The starting design, a 63-residue minibinder, lay with its first and third helices against the endoribonuclease YbeY from Alphaproteobacteria. All structures and outcomes below are computational predictions, and none was checked by experiment.

Target sequence: MSPVVDVVAESPLWSARAGLEEIARRAVDAALAEARRPYMEDAELAVILADNAKLKDLNRDWRDKDQPTNVLSFPAAEGEEIATAPLLGDLVLAFETVADEAAREGKSFDAHFAHLVVHGTLHLFGFDHMNDEDAEEMENLERAALARLGIDDPYLETEPR

Starting design: QFSFLDLFLIAKKIFQKNNKDNIIYFQRIYEKASKAMEEDKSKEGEYFYRRMKRLKEYLLKNQ

The predicted pose of the binder on its target:
Amino acid sequence: MSPVVDVVAESPLWSARAGLEEIARRAVDAALAEARRPYMEDAELAVILADNAKLKDLNRDWRDKDQPTNVLSFPAAEGEEIATAPLLGDLVLAFETVADEAAREGKSFDAHFAHLVVHGTLHLFGFDHMNDEDAEEMENLERAALARLGIDDPYLETEPR
Amino acid sequence: QFSFLDLFLIAKKIFQKNNKDNIIYFQRIYEKASKAMEEDKSKEGEYFYRRMKRLKEYLLKNQ
């Protein structure tokens, strides 16, 4: 059982990338399988493919931060209401920041995109990383979800010391 | 100028408050989106308007 995942191209910057709808659907499914929280059978989740300018505006308008970011999560419901809500929420991603981070961290674009979709989906279900315990729980769920997708642990330390 | 995403996010914020006093305000945002959608007729406009309609129906059902 999966939610309805809609991928909405708001920015043309994403047009050179193929297969992102399928990657997003698999990433959402993997995140939900690990989260194990109830949601409505036909609940909808939108993955909105945007850019730095849009996320900077959203971050300013909704988070009081005037800077771009890679992904923003907009829940449609919170707490116990998630189980019966017709919408789970929206994820909005900035192409340029996602591409720059993938390049800097030596990750494929697709792997980084999948990770950010997993991350954002967990946020829609109320997971956060505001303290060390919550961060560890969320990171463990992300690792497990990405493992279902065949994607390496994004938090693995690979730098020499 | 608010985009369809912006109007939808405003509607969601009202929905998250989930109380009877907000239904009139939600209906006003919904009406504004409906008029904008009729003029724009884009696939994006139709998509966000449909989602807003689903939220409206849920809100009315659960008041």

Binder helix 1 ran from the target's Ile48 and Lys54 past Trp62 and Phe74 to the loop at Ala76. Helix 3 crossed the strands bearing the target's Asp6, Glu44 and Asp90, pairing arginines with the latter two, and reached the loop at Pro86 and Leu87. Mutations always refer to the binder, and each candidate was made from and compared with the current lead, initially the starting design.

Owing to Tyr47Lys, the complex was predicted to weaken. In helix 3, Tyr47 had hydrogen-bonded to the target's Asp6 and packed against Asp6, Val8 and Ala46. The candidate could not be placed reliably. Lysine complements an aspartate in charge, but probably could not replace the ring's broad cover of the strands.

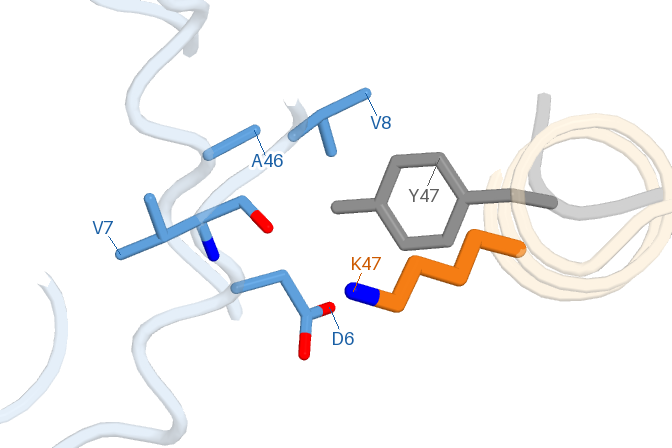
Tyr47Lys beside target Asp6, Val8 and Ala46, with the old side chain gray, the new one orange and target residues blue. Only one of the repeated predictions is pictured each time, with dashes for its possible hydrogen bonds; a bond that most other predictions lack is treated as absent in the text.

If Leu9Phe/Lys20Ile/Leu55Ile were adopted, the prediction was that the current lead would remain the better binder. Leu9 in helix 1 had rested on the target's Trp62 and Phe74, and Leu55 in helix 3 on its Leu87, while loop residue Lys20 had no stable contact. With the new binding mode uncertain, no single mutation could be blamed.

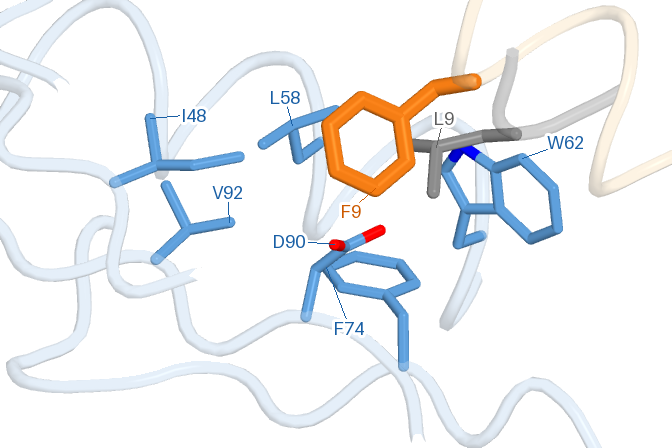
Leu9Phe among target Leu58, Trp62, Phe74 and Asp90.

Leu9Phe/Lys41Glu/Leu55Ile appeared to impair predicted binding. Lys41 was another loop residue without a lasting contact, and again no dependable pose emerged. Suspicion fell on the mutations shared with the previous candidate: a bulkier ring at position 9, and an isoleucine whose branch near the backbone might fit poorly against the target's Leu87.

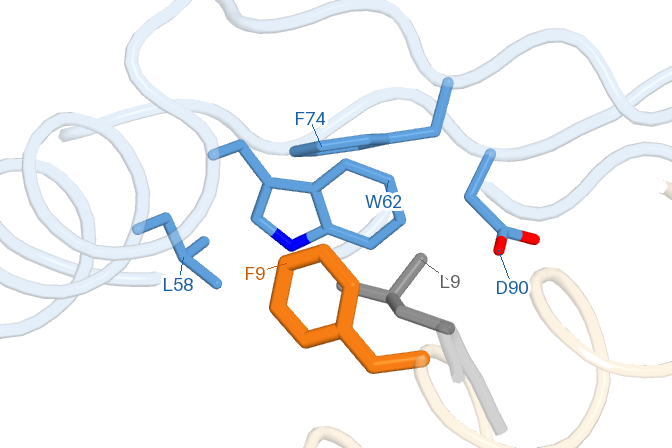
Leu9Phe with target Leu58, Trp62, Phe74 and Asp90.

With Asp6Gln/Leu9Phe/Lys13Glu, all in helix 1, the modelled complex strengthened, and this candidate became the current lead. Phe9 kept the contacts with the target's Trp62 and Phe74 and extended to Leu58 and Asp90. Gln6 gave up a salt bridge to target Lys54 and only grazed Asp61 and Trp62, while Glu13 lay on Trp62 as lysine had. Elsewhere, binder Ser3 lost its hydrogen bond to Lys54, Phe15 met target Pro86, and Arg51 gained a salt bridge to target Glu44. Fuller packing by Phe9 was a plausible cause, though not isolated, making Leu55Ile the likelier liability earlier.

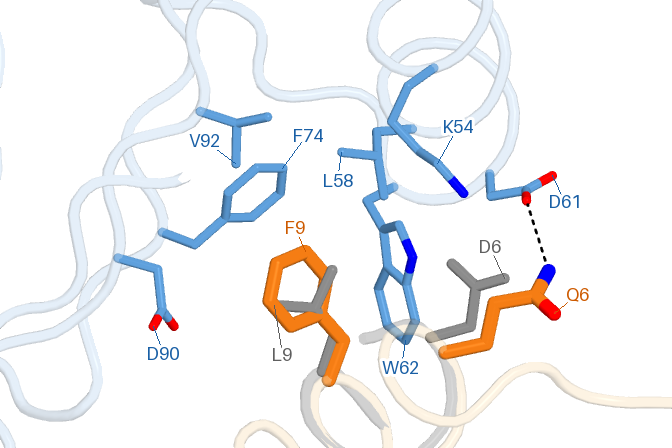
Leu9Phe and Asp6Gln near target Lys54, Leu58, Asp61, Trp62 and Phe74.

Were Arg50Ile introduced, the current lead was expected to be by far the better binder. Arg50 in helix 3 had formed a salt bridge with the target's Glu44, and the candidate found no convincing placement. A short hydrocarbon side chain cannot pair with a carboxylate, which suggested that this charge pair mattered.

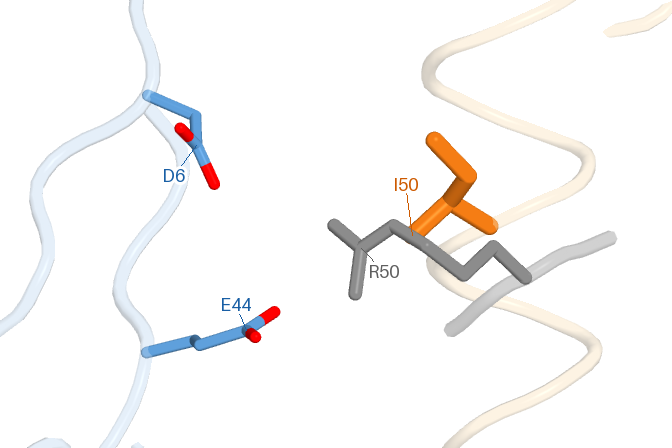
Arg50Ile near target Asp6 and Glu44.

Phe8Tyr/Gln16Pro/Arg54Lys appeared to impair binding severely in the model, leaving the pose unresolved. Phe8 had packed on the target's Leu87, and Gln16 had touched Ala76 and hydrogen-bonded to the Pro75 backbone. Arg54 had bonded to the backbone of target Asp42 and Pro86 and formed a salt bridge with Glu44. Lysine offers fewer hydrogen-bond donors, proline can disrupt a helix, and tyrosine adds polarity, so any of them could have contributed.

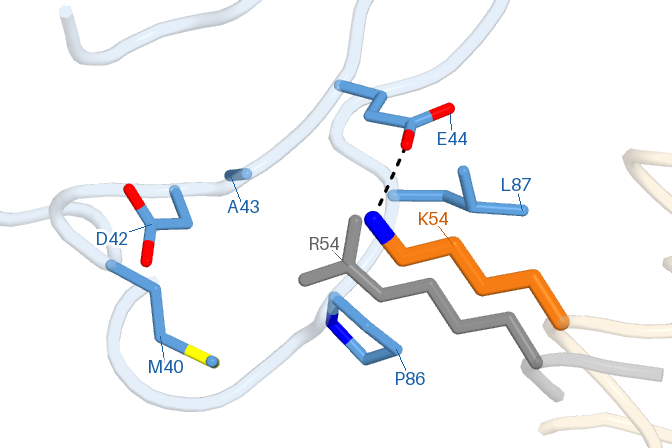
Arg54Lys beside target Asp42, Glu44, Pro86 and Leu87.

As a result of Gln16Lys, the complex was computed to strengthen, and the mutation was carried forward. The hydrogen bond to the target's Pro75 disappeared, but the lysine lay along Ala76, Ala77 and Glu78 and formed a salt bridge with Glu78. Its length and positive tip seemed well suited to this acidic loop. Binder Phe8 also gained contact with target Asp90, and binder Glu44 with target Glu10.

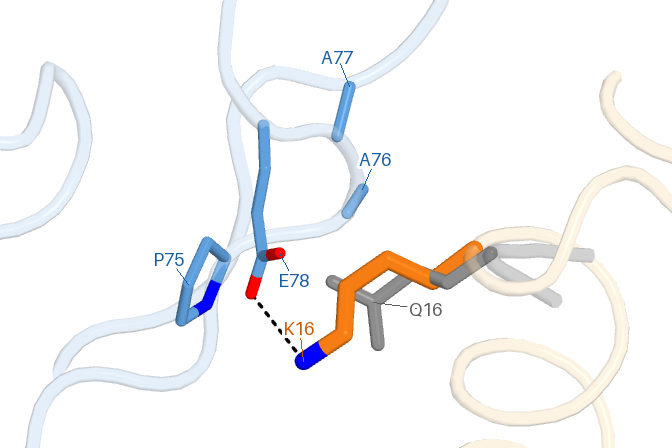
Gln16Lys alongside target Pro75, Ala76, Ala77 and Glu78.

If Arg51Thr went ahead, the current lead would be much the stronger binder by prediction. From helix 3, Arg51 had bridged the target's Glu44 and Asp90 while packing on Leu87. The candidate's position was uncertain, but threonine presumably lacked both the reach and the charge to serve those carboxylates.

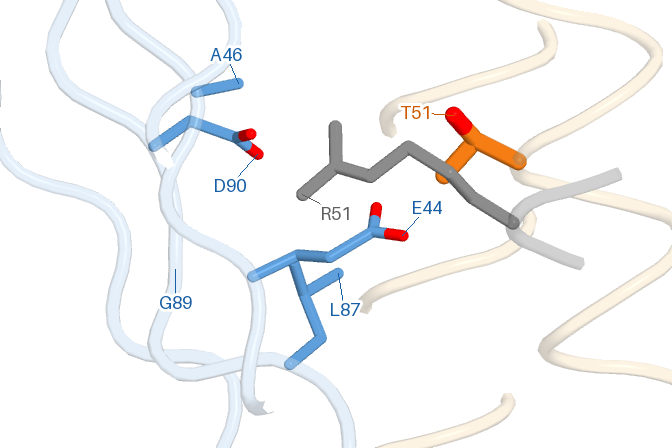
Arg51Thr near target Glu44, Leu87 and Asp90.

Lys12Leu appeared to improve predicted binding, giving a new lead. Leu12 in helix 1 retained the packing on the target's Phe74 and Ala76 but lost lysine's hydrogen bond to the Phe74 backbone and its salt bridge to Asp90. Binder Phe9 now reached target Val92, while the recent contacts of binder Phe8 and Glu44 lapsed. A nonpolar residue may have suited this patch better because burying a charge is costly, and Asp90 still had Arg51 as a partner.

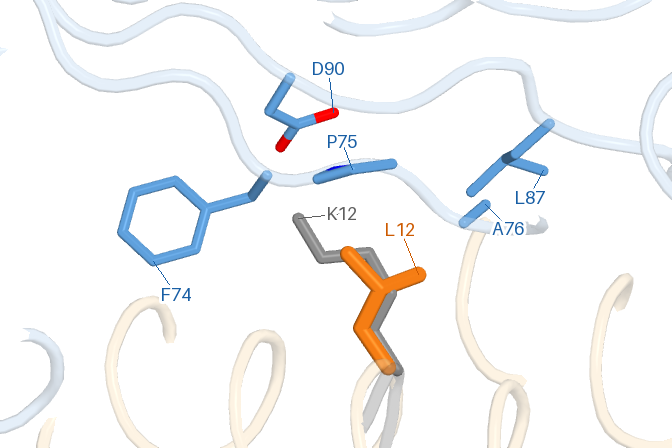
Lys12Leu beside target Phe74, Ala76 and Asp90.

Owing to Leu5Val, the computed complex weakened. Leu5, early in helix 1, had by then been resting on the target's Lys54, whereas valine merely brushed Glu10. Binder Arg51 also lost its salt bridge to target Glu44. The shorter side chain probably left this end of the interface underfilled.

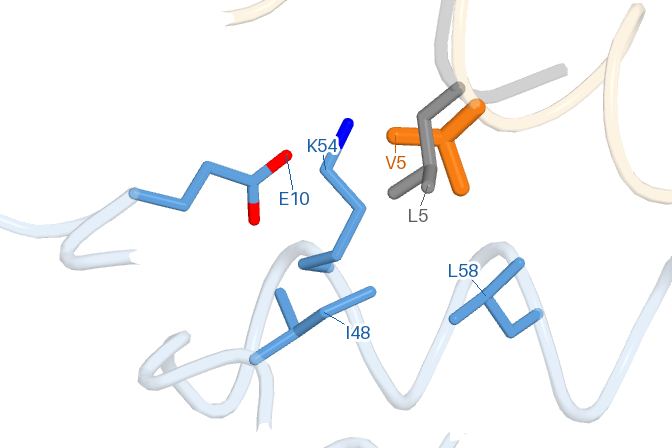
Leu5Val near target Glu10, Ile48, Lys54 and Leu58.

If Glu44Gln were made in binder helix 3, the current lead would be roughly matched in predicted binding, so the lead was retained. The glutamate had only skimmed the target's Glu10. Glutamine packed on target Val8 instead, and binder Phe8 regained contact with Asp90. Removing a negative charge near another might have helped, but this position seemed too peripheral for it to count.

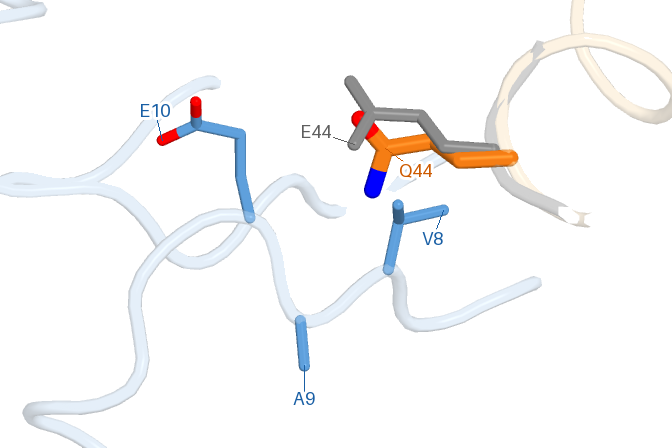
Glu44Gln next to target Val8, Ala9 and Glu10.

Phe8Ser/Arg51His/Arg54Phe appeared to damage modelled binding heavily, and no trustworthy pose was obtained. The mutations removed a ring from the target's Leu87 and replaced arginines that had engaged its Glu44, Asp90 and loop backbone. Neither histidine nor phenylalanine is a good substitute for arginine's charged tip, although the individual costs could not be separated.

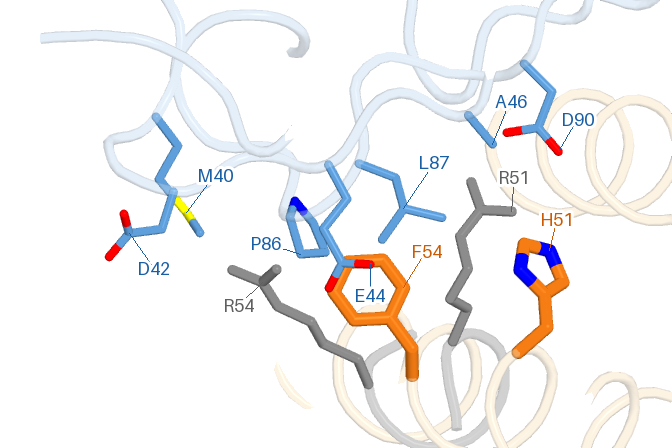
Arg54Phe and Arg51His, overlaid on the earlier design's pose, near target Asp42, Glu44, Pro86 and Asp90.

With Phe8Tyr/Arg51Thr/Arg54Lys, the complex was predicted to weaken sharply, and its geometry was unclear. Arg51Thr, which forfeited the salt bridges to the target's Glu44 and Asp90, had been very costly alone and could have accounted for this. Little could therefore be learned about Tyr8 or Lys54 in the binder.

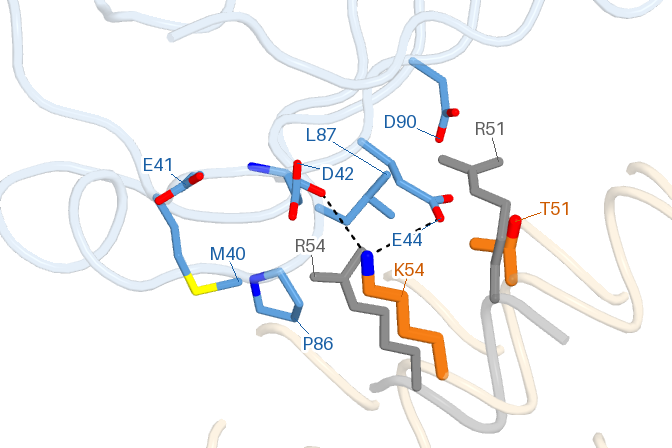
Arg54Lys and Arg51Thr near target Asp42, Glu44, Pro86 and Asp90.

Should Phe8Tyr/Tyr47Phe/Arg51Thr go ahead, the current lead was expected to stay far ahead as a binder. Phe47 kept the ring but lacked the hydroxyl for bonding to the target's Asp6. The candidate had no settled placement, and the presence of Arg51Thr again obscured what the aromatic exchanges did.

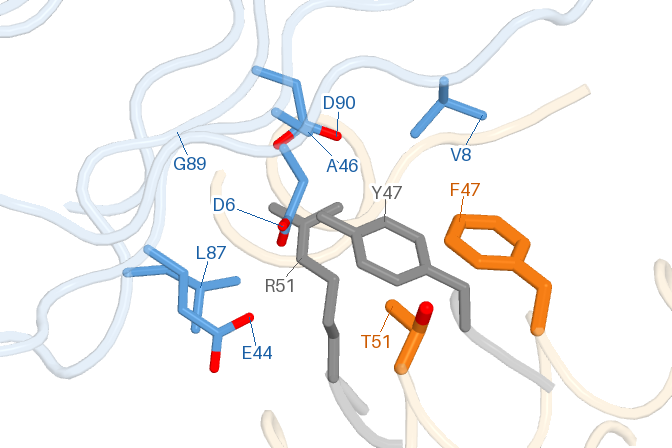
Tyr47Phe and Arg51Thr, superimposed on the earlier design's pose, near target Asp6, Val8, Glu44 and Asp90.

Arg54Met appeared to impair computed binding. Methionine packed on the target's Pro86 and Leu87 but could make neither the backbone hydrogen bonds to Asp42 and Pro86 nor the salt bridge to Glu44. Binder Lys16 gained a bond to the Pro75 backbone, but binder Phe15, Asn18 and Arg51 lost their links to target Pro86, Glu81 and Glu44, respectively. Packing alone seemed unable to replace arginine's polar network.

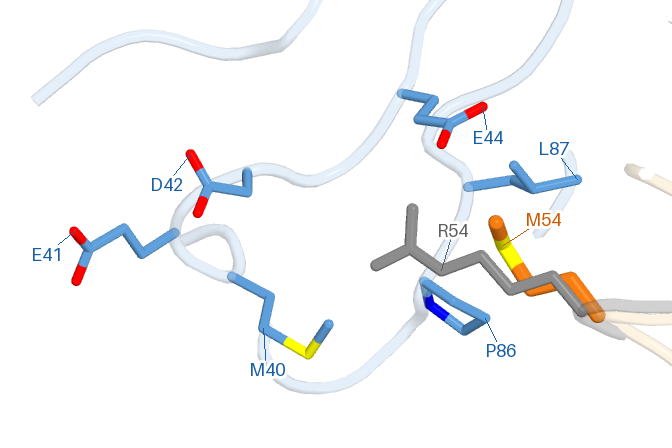
Arg54Met beside target Asp42, Glu44, Pro86 and Leu87.

Owing to Leu5Trp/Glu44Leu/Lys61Ala, the predicted complex strengthened, and the candidate took over as lead. Where leucine had met only the target's Lys54, Trp5 spread across Glu10, Ile48, Lys54, Leu58 and Val92. Leu44 lightly touched target Val8 and Glu10, and position 61 in helix 3 made no consistent contact before or after. Binder Phe9, Leu12 and Glu13 lost contact with target Val92, Phe74 and Trp62, respectively. Filling of a largely hydrophobic patch by the indole was the likeliest explanation, consistent with the weaker valine variant, although Trp5 was not tried alone.

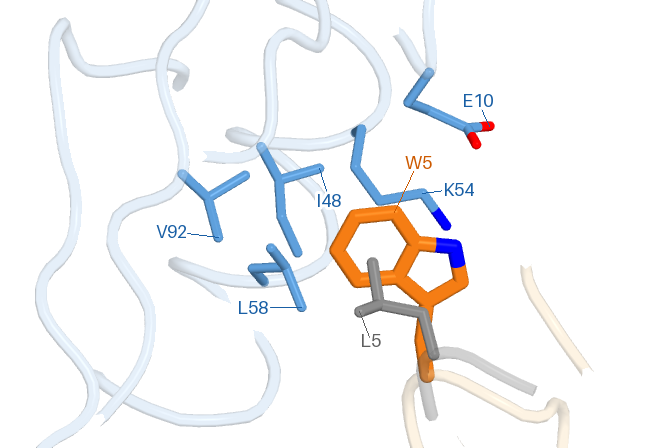
Leu5Trp among target Glu10, Ile48, Lys54, Leu58 and Val92.

If Lys43Glu were added, the current lead would be about equalled in modelled binding, and the mutation was not kept. Neither side chain at this helix 3 position engaged the target steadily, which probably explained why charge reversal was tolerated. New contacts of binder Phe8 with target Asp90 and Leu12 with Phe74 brought no clear benefit.

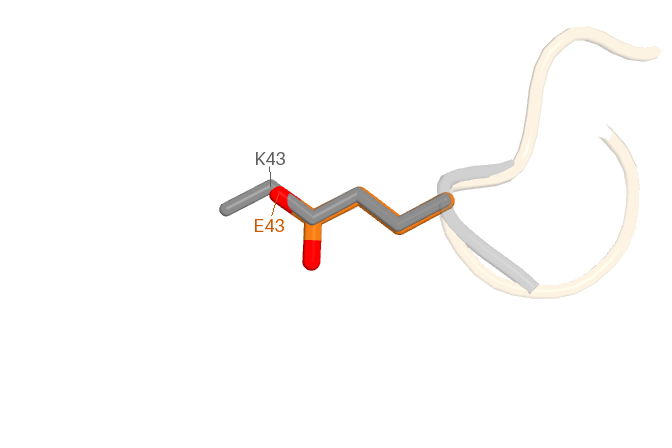
Lys43Glu, with no target residue close enough to be drawn.

Phe15Tyr/Lys43Glu/Tyr47Lys appeared to impair predicted binding greatly. Lys47 formed a salt bridge with the target's Asp6 and still touched Val8, but lost Ala46. In helix 1, Phe15 had packed on target Pro86, whereas Tyr15 only skirted Ala76, Ala85 and Pro86. Glu43 remained without a partner. Binder Phe9 left target Asp90, and Lys16 traded its packing on Ala77 and Glu78 for a bond to the Pro75 backbone, while Leu44 settled on Val8. Since Lys43Glu alone had been neutral and Tyr47Lys harmful, loss of the ring at 47 probably contributed, perhaps compounded by Tyr15.

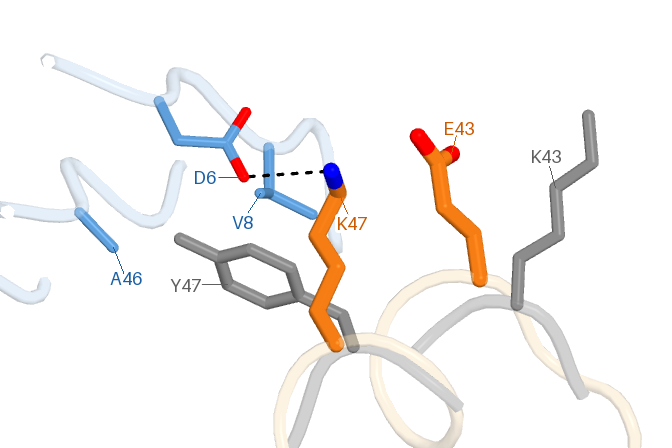
Tyr47Lys and Lys43Glu, shown with target Asp6, Val8 and Ala46.

The best design overall carried Leu5Trp/Asp6Gln/Leu9Phe/Lys12Leu/Lys13Glu/Gln16Lys/Glu44Leu/Lys61Ala. It had a confidently modelled interface and was predicted to bind far better than the starting design.

Final design: QFSFWQLFFIALEIFKKNNKDNIIYFQRIYEKASKAMEEDKSKLGEYFYRRMKRLKEYLLANQ

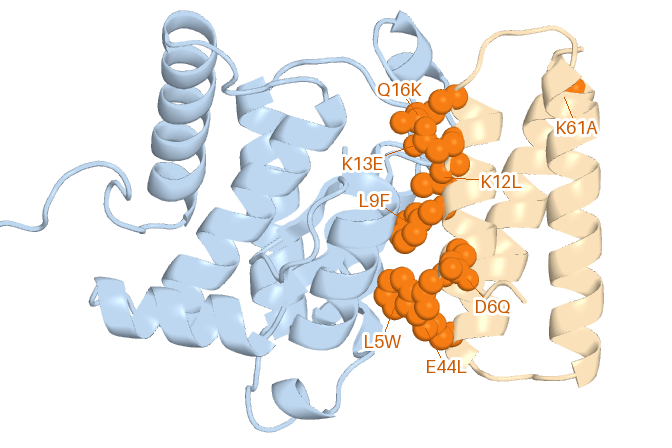
The final complex, with the target pale blue, the binder pale orange and side chains that differ from the start as orange spheres.

The predictions favored large nonpolar side chains along binder helix 1: Trp5 over the target's Ile48, Leu58 and Val92, Phe9 against Trp62 and Phe74, and Leu12 on Ala76, followed by a positive Lys16 for Glu78. On helix 3, they favored arginines at 50, 51 and 54 for the target's Glu44, Asp90 and loop backbone, and Tyr47 to cover Val8 and Ala46 while bonding to Asp6. Binder Phe8, Phe15 and Leu55 supplied hydrophobic packing on the target's Pro86 and Leu87, though they were changed only alongside other mutations. Binder positions 43 and 44 tolerated changes of charge. The predictions argued against replacing any of these arginines with an uncharged residue, shrinking position 5, or exchanging Tyr47 for lysine, even where that offered a new salt bridge.